Designing a minibinder against bacterial peptide deformylase

The target is bacterial peptide deformylase.

Target sequence: MAVRPIRKYGDPALRETSQLIEATTPEIRRLAEDMIDTMIDAQGIGLAAPQVGKTIRLFVIDLSVMEPESIIDRIGSIKEGEPSQIALINPRVIKQEGEQVGEEGCLSFPDLYDKVTRPNMIRVEAQDLDSNPIEIEGSGILARALIHEVDHLDGVLFIDRLSKFRLRFIQGKLRKLKKSTEEEL

Starting binder: MKLRKFKNKEDEEQQKEVQKLLDQMEKIFQKMDEKIKKNPDEESSKELLKELEAILDEMQEKFVDTPIPDLDDMREFLEEFQDLKKKYLN

Structure prediction before any mutation:
């Protein structure tokens, strides 16, 4: 188990469309375990594989920090037990309803938070690390986290969803962060 | 994804106040954008620009010792907006 470097805004991996996973290999299982450790170490509630430089359709979520009311339904290997960290392979949004506006941050954007409009409820189907089907339905913070991580797999960053005013307001921070990232590559 | 963590209740209340001021600025910006598109009224646009700058000054004065959004980019934006207004009216 290891903490991996989190790629920051400006890294090309964050803008790539991630590839489907055809089979859960020991390497993918180890990656998912490392991503959970990385997420916890960075005090995140979700982390997508592109954020650790792997452009494959995998993300992890920490359910232990969610309000119980936000977890509407859990199907498959994730349906029982205490709230925990889960991995979702090849996730697909199959239902979304409503709207919420709330503050969002991203581990690839240190110290940057802003309001983003998201669906209020979302249902995602995926596979677990044993390639068995799972589904999770969430509202509020869980819905926000799920769609935030799905976006990462499509190269979409939360700043892409900000209003023109808000994006303009933070443009200097974004330029500095991108320059810093490019100098380290 | 991550969520903002607050040091205490006072910090949380300060961040909520910053968000309210940012929402007010965004509404004023939307009014200005609509006016410039339809039928610019120089005096009303100057009034809206003054309101935006007053909110920025309030944020800097009130939150000098707390983390706040980078206001330099907002001031730069306001300057560009004023320059665009000059070009549009001339």
């Amino acid at each position: 188990m290891a903490v991996r470097p989190i790629r920051k805004y400006g890294d090309p991996a964050l803008r790539e469309t991630s590839q489907l996973i055809e089979a859960t290999t020991p390497e993918i299982r180890r990656l998912a375990e490392d991503m959970i450790d990385t997420m916890i170490d960075a005090q995140g509630i979700g982390l997508a594989a592109p954020q650790v430089g792997k452009t494959i359709r995998l993300f992890v979520i920490d359910l232990s920090v969610m309000e119980p009311e936000s977890i509407i339904d859990r199907i498959g290997s994730i349906k029982e037990g205490e709230p925990s960290q889960i991995a979702l392979i090849n996730p697909r949004v199959i239902k979304q309803e409503g709207e919420q506006v709330g503050e969002e941050g991203c581990l690839s954007f240190p110290d940057l938070y802003d309001k983003v409009t998201r669906p209020n409820m979302i249902r995602v189907e995926a596979q677990d690390l044993d390639s068995n089907p799972i589904e999770i339905e969430g509202s509020g913070i869980l819905a926000r986290a799920l769609i935030h991580e799905v976006d990462h797999l499509d190269g979409v960053l939360f700043i892409d969803r900000l209003s023109k005013f808000r994006l303009r307001f933070i443009q200097g921070k974004l330029r500095k962060l991108k320059k810093s990232t490019e100098e380290e590559l | 994804m991550k969520l903002r963590k607050f040091k205490n209740k006072e910090d949380e209340e300060q961040q909520k106040e910053v968000q309210k001021l940012l929402d007010q600025m965004e509404k004023i910006f939307q009014k200005m954008d609509e006016k410039i598109k339809k039928n610019p009224d120089e005096e009303s646009s100057k009034e809206l620009l003054k309101e935006l700058e007053a909110i920025l000054d309030e944020m800097q004065e009130k939150f000098v010792d707390t983390p706040i959004p980078d206001l330099d980019d907002m001031r730069e934006f306001l300057e560009e907006f004023q320059d665009l207004k000059k070009k549009y009216l001339n």

Every structure and binding outcome here is a computer prediction, not a measurement.

Problem: Is a variant with p.Arg4Trp, p.Asp23Met and p.Asp70Leu expected to keep, gain or lose binding relative to the starting design, our first incumbent?

Solution: It is likely to lose binding, and no reliable bound structure emerges. In the incumbent, tail residue Arg4 rests against target Tyr113 and pairs with Glu103, while Asp23 on helix 1 pairs with target Lys115 and Arg166. Loop residue Asp70 only grazes the target. Uncharged replacements cannot make those salt bridges, a plausible cause.

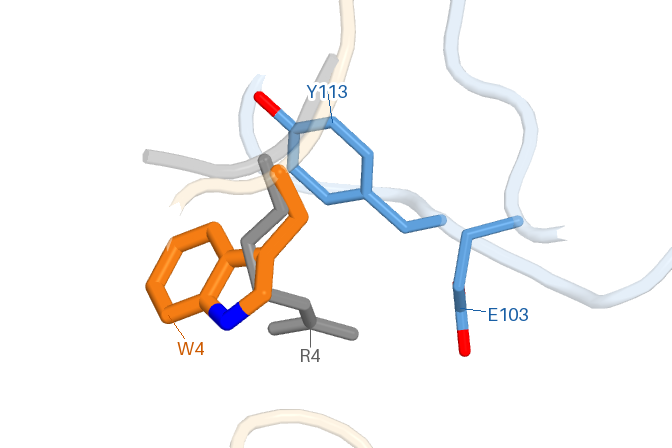
The p.Arg4Trp swap by target Glu103 and Tyr113, with the old side chain gray, the new one orange and target residues blue. Here and below, any dashes link polar atoms that lie close in one sampled model; only those that persist from model to model count as bonds in the text.

Problem: Which is predicted to bind more strongly, the incumbent or a variant with p.Lys20Glu, p.Ala54Lys and p.Met74Ile?

Solution: Neither; they look equivalent, so the incumbent stays. Binder positions 20 and 54 make no lasting target contact. On helix 3, Met74 touches target Phe165 and Phe169, whereas the shorter isoleucine reaches only Phe169, apparently enough.

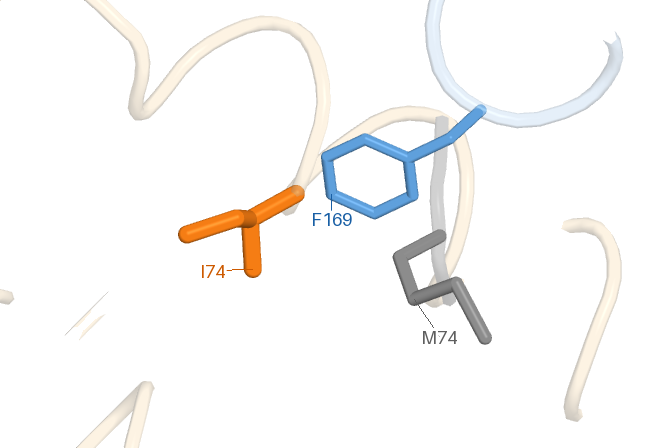
The p.Met74Ile swap by target Phe169, with the old binder overlaid on the new pose.

Problem: Are p.Arg4Met and p.Glu26Met together likely to harm binding?

Solution: Yes, likely very harmful, leaving no dependable pose. Besides Arg4's salt bridge, the binder gives up Glu26 on helix 1, which hydrogen-bonds to target Ser163, pairs with Arg166 and leans on Phe165. Methionine can pack but cannot replace those polar bonds.

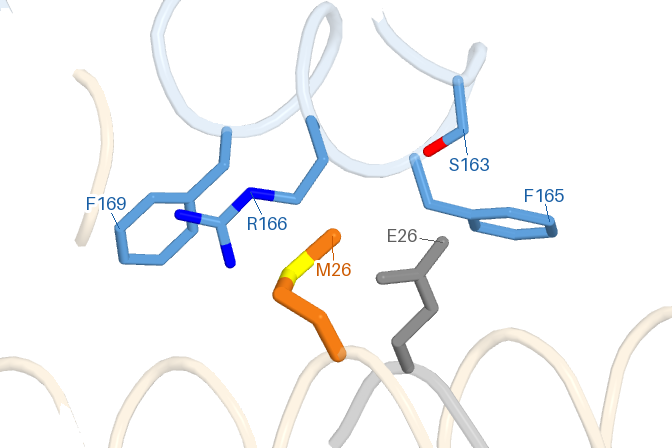
The p.Glu26Met swap among target Ser163, Phe165, Arg166 and Phe169.

Problem: Should we expect p.Met1Arg with p.Glu26Leu to keep, gain or lose binding?

Solution: A large loss is predicted, with no trustworthy pose. Binder Met1 nestles among target Ile45, Glu104, Arg144, Ala145 and His148, its backbone hydrogen-bonding to Ile45, Gly46 and Glu149. Arginine probably fits poorly in that enclosed pocket, but position 26 also loses its polar group, so the blame cannot be divided.

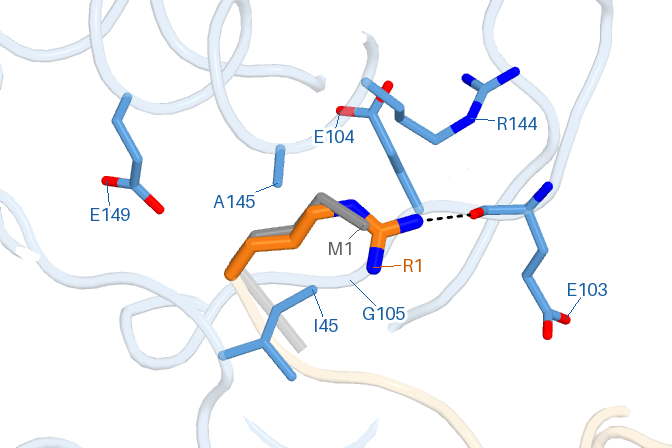
The p.Met1Arg swap amid target residues including Ile45, Glu104, Arg144 and Glu149.

Problem: How does p.Met25Phe with p.Glu26Phe rank against the incumbent in predicted binding?

Solution: The incumbent appears stronger. Binder position 25 trades target Phe165 for Phe169. The ring at 26 lies against Phe165, Arg166 and Phe169, but glutamate's polar bonds vanish, as does binder Asp23's bridge to Arg166. Aromatic packing seems poor compensation.

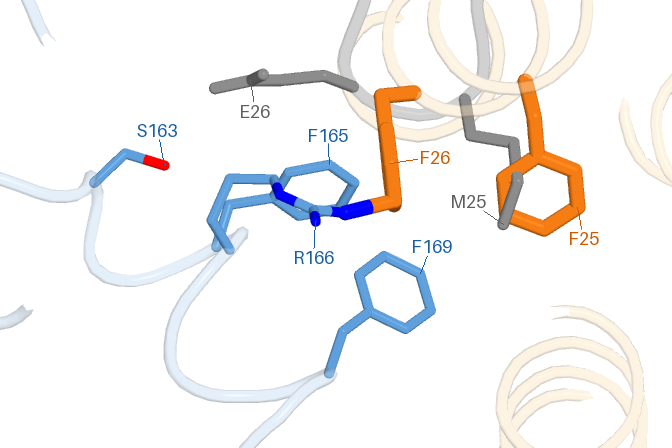
The p.Glu26Phe and p.Met25Phe swaps by target Ser163, Phe165, Arg166 and Phe169.

Problem: Is p.Met1Leu with p.Lys2Ile likely to be harmful?

Solution: No, likely neutral, and the incumbent stays. Leucine, similarly hydrophobic, reproduces Met1's contacts. Ile2 drops target Tyr113 and picks up Gln43 and Gly44 while keeping the backbone bond to Gly105. The tail's backbone bonding evidently tolerates these side chains.

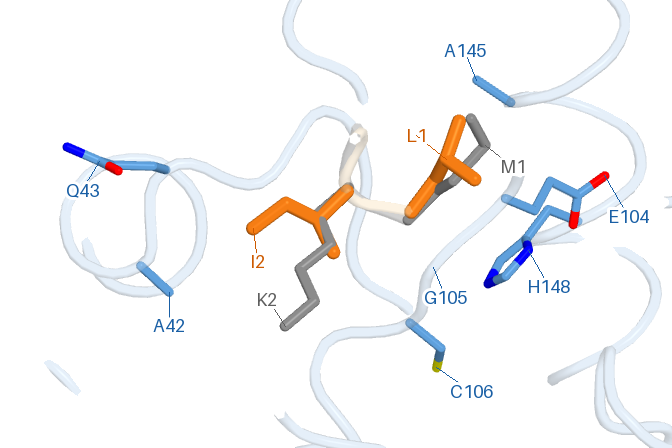
The p.Met1Leu and p.Lys2Ile swaps near target Gln43, Glu104, Gly105 and His148.

Problem: Would p.Glu26Tyr with p.Asp73Phe be expected to keep, gain or lose binding?

Solution: It is likely to lose binding, and its placement is uncertain. On helix 3, Asp73 hydrogen-bonds to the backbone of target Gly172 and Lys173, which a phenyl ring cannot do. Position 26 again loses its acid, so either swap could be responsible.

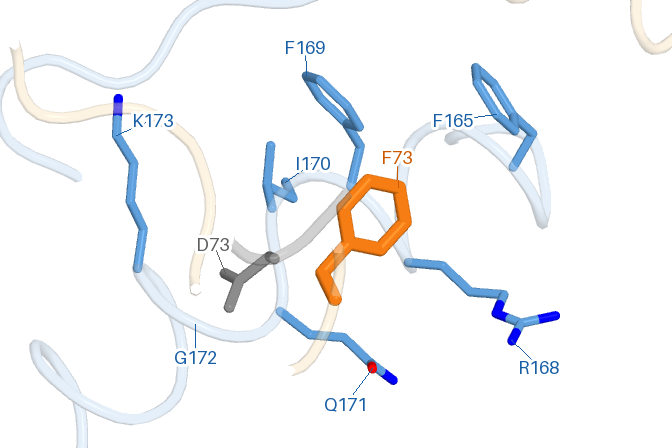
The p.Asp73Phe swap beside target Phe169, Gly172 and Lys173.

Problem: Which is predicted to bind better, the incumbent or p.Ser44Asp with p.Glu80Leu?

Solution: They look equivalent, so nothing is carried forward. Binder position 44 stays out of the interface. On helix 3, Leu80 packs against target Arg168 where glutamate formed a salt bridge. Other contacts come and go, including a new bridge from binder Glu76 to target Arg175, and may balance out.

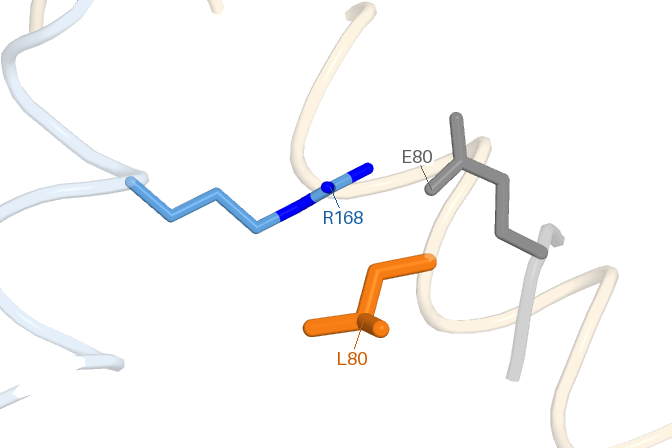
The p.Glu80Leu swap by target Arg168, with the old binder overlaid on the new pose.

Problem: Are p.Ile68Gln and p.Arg75Asp likely to harm binding?

Solution: No, likely beneficial, and this variant becomes the incumbent. Neither loop position 68 nor helix 3 position 75 holds a steady target contact, before or after. Nearby, binder Pro69 and Asp72 now engage target Lys173, though Phe77 leaves Arg168. The contacts give no direct explanation; a more negative binder may suit this lysine- and arginine-rich target helix.

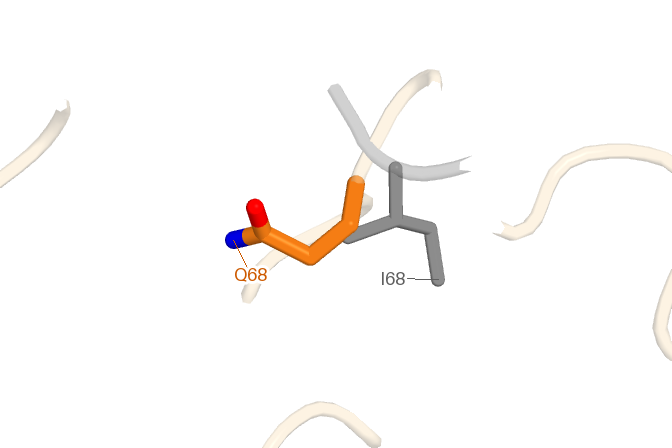
The p.Ile68Gln swap, with no target residue near enough to draw.

Problem: Is p.Leu22Phe with p.Asp73Tyr expected to keep, gain or lose binding?

Solution: It is likely to keep it, and the incumbent stands. On helix 1, Phe22 retains leucine's contacts with target Phe165 and Phe169 and adds Arg166. Tyr73 exchanges hydrogen bonds for packing along target Gly172, Lys173 and Lys176, while neighboring contacts fade. Asp73's bonds therefore seem replaceable.

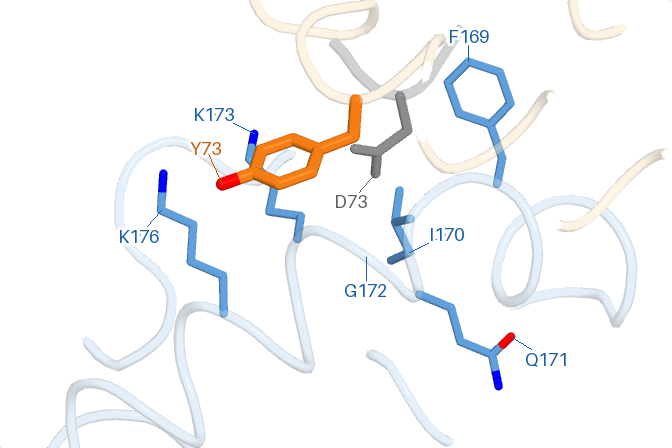
The p.Asp73Tyr swap by target Gly172, Lys173 and Lys176.

Problem: Rank p.Met25Val with p.Glu26Asp against the incumbent: which is predicted to bind more strongly?

Solution: The variant appears stronger and takes over. Both shorter side chains still touch target Phe165, and binder Phe77 regains Arg168. Asp26 keeps the hydrogen bond to target Ser163 without the bridge to Arg166. That suggests the Ser163 bond is the more valuable one, although neither swap can claim the gain alone.

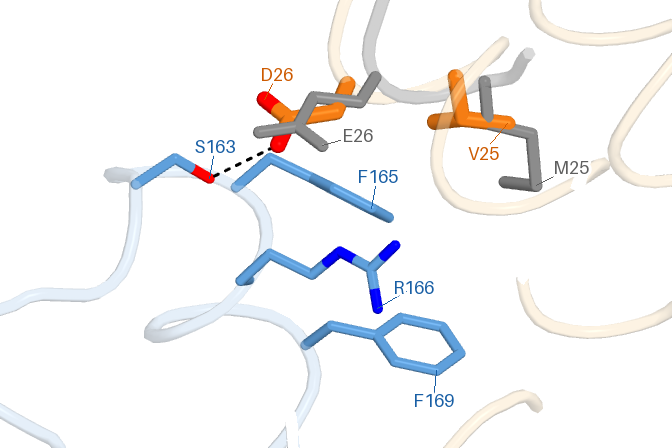
The p.Glu26Asp and p.Met25Val swaps by target Ser163, Phe165, Arg166 and Phe169.

Problem: Is combining p.Leu22Phe, p.Asp23Ala and p.Glu76Arg likely to be harmful?

Solution: Yes, likely very harmful. Phe22 keeps the same partners, but Ala23 loses the salt bridges to target Lys115 and Arg166, Arg76 loses the one to Arg175, and the binder shifts. Since Phe22 was tolerated earlier, removing acids that face a basic surface is the likelier cause.

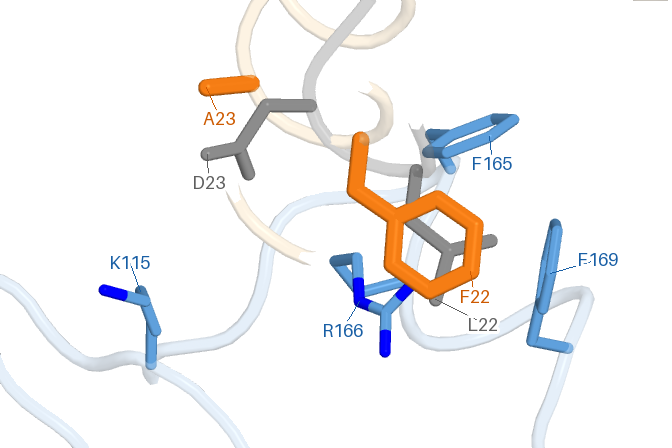
The p.Leu22Phe and p.Asp23Ala swaps by target Lys115, Phe165, Arg166 and Phe169.

Problem: Should p.Glu80Lys with p.Leu84Tyr be expected to keep, gain or lose binding?

Solution: A large loss is likely, with no credible pose. In the incumbent's helix 3, Glu80 just brushes target Arg175 and Leu84 rests on Arg168. Leucine was acceptable at 80, so the acid itself seems dispensable. Lysine may be repelled by the arginines, or tyrosine may crowd the site.

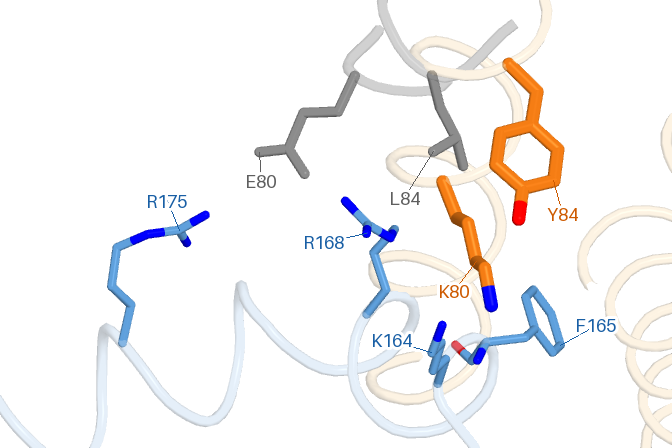
The p.Glu80Lys and p.Leu84Tyr swaps near target Arg168 and Arg175, with the variant overlaid on the earlier design's pose.

Problem: Which is predicted to bind more strongly, the incumbent or p.Lys2Ser with p.Arg4Tyr and p.Asp23Phe?

Solution: The incumbent appears stronger. Ser2 keeps the bond to target Gly105 and adds one to the Cys106 backbone. Tyr4 still touches target Tyr113 but loses Glu103, Phe23 loses Lys115 and Arg166, and the pose moves. The missing salt bridges are again the natural suspects.

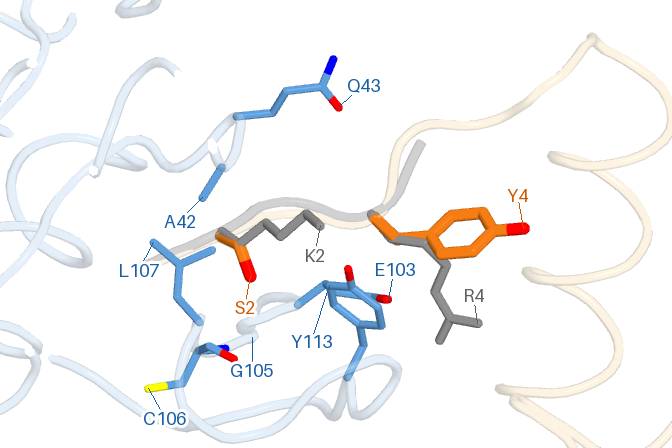
The p.Lys2Ser and p.Arg4Tyr swaps near target Glu103, Gly105, Cys106 and Tyr113.

Problem: Are p.Gln24Glu, p.Glu53Asn and p.Met74Ile likely to harm binding?

Solution: No, likely beneficial, making this the new incumbent. Binder position 24 stays clear of the target, and Ile74 keeps target Phe169. On helix 2, Asn53 hydrogen-bonds to target Arg168, where glutamate had no steady partner. Binder Phe29 and Asp33 also reach target Lys164, and Asp70 no longer sits near the like-charged Glu103. The Asn53 bond may help, but no variant isolates it.

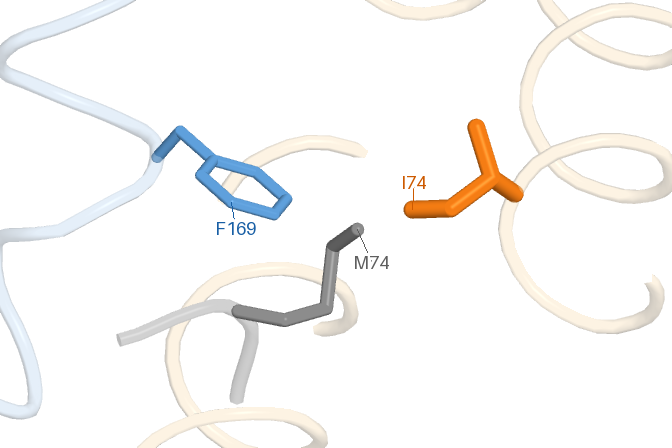
The p.Met74Ile swap by target Phe169, with the old binder overlaid on the new pose.

Problem: Is p.Leu3Ile with p.Leu78Glu expected to keep, gain or lose binding?

Solution: It is likely to lose a great deal. In the tail, Ile3 touches target Ile45 and Ile141 just as leucine does, and position 78 on helix 3 has no steady target contact either way. These contacts do not explain the loss; glutamate might disturb the binder's own hydrophobic packing.

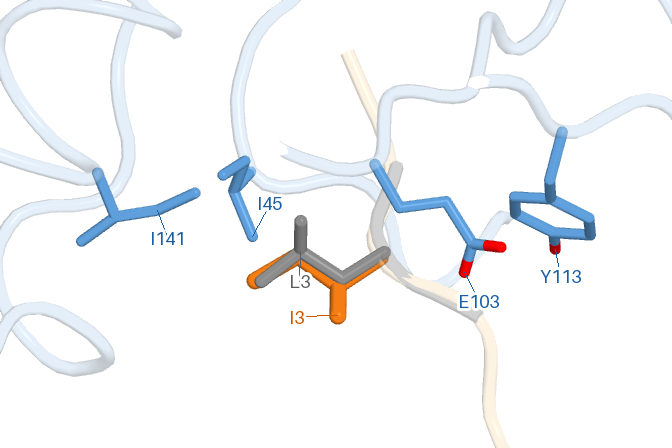
The p.Leu3Ile swap among target Ile45, Glu103, Tyr113 and Ile141.

The best design carries p.Gln24Glu, p.Met25Val, p.Glu26Asp, p.Glu53Asn, p.Ile68Gln, p.Met74Ile and p.Arg75Asp. It is predicted to bind far better than the start, with a confidently modelled interface.

Final binder: MKLRKFKNKEDEEQQKEVQKLLDEVDKIFQKMDEKIKKNPDEESSKELLKELNAILDEMQEKFVDTPQPDLDDIDEFLEEFQDLKKKYLN

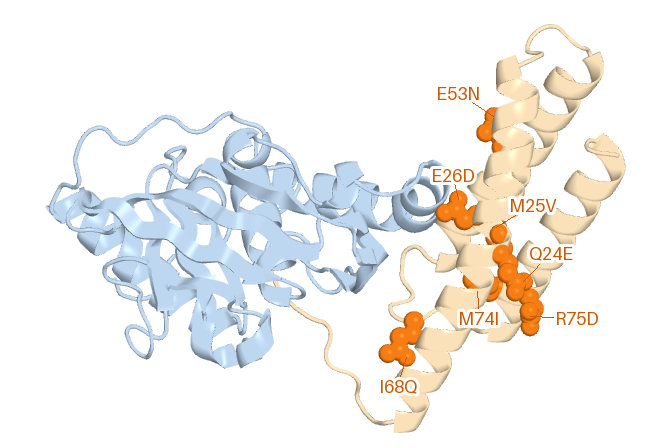
The final complex, with the target pale blue, the binder pale orange and the changed side chains as orange spheres.

The predictions favor a binder that grips two sites. At the first, its tail bonds through the backbone to target Ile45, Gly46 and Gly105, with methionine or leucine at position 1, leucine at 3 and arginine at 4 for target Glu103. Position 2 is more forgiving.

At the second, hydrophobic binder residues 22, 25, 29, 56, 59, 63 and 74 cover target Phe165 and Phe169. Polar partners surround them: Asp23 for target Lys115 and Arg166, Asp26 for Ser163, Asp33 for Lys164, Asn53 and Asp57 for Arg168, and Asp65 for Lys176.

Because swaps come in groups, the cautions are inferences. The predictions disfavor hydrophobic replacements at binder positions 4, 23 and 26, arginine at 1, added positive charge facing the target's basic helix, and an acid in place of Leu78.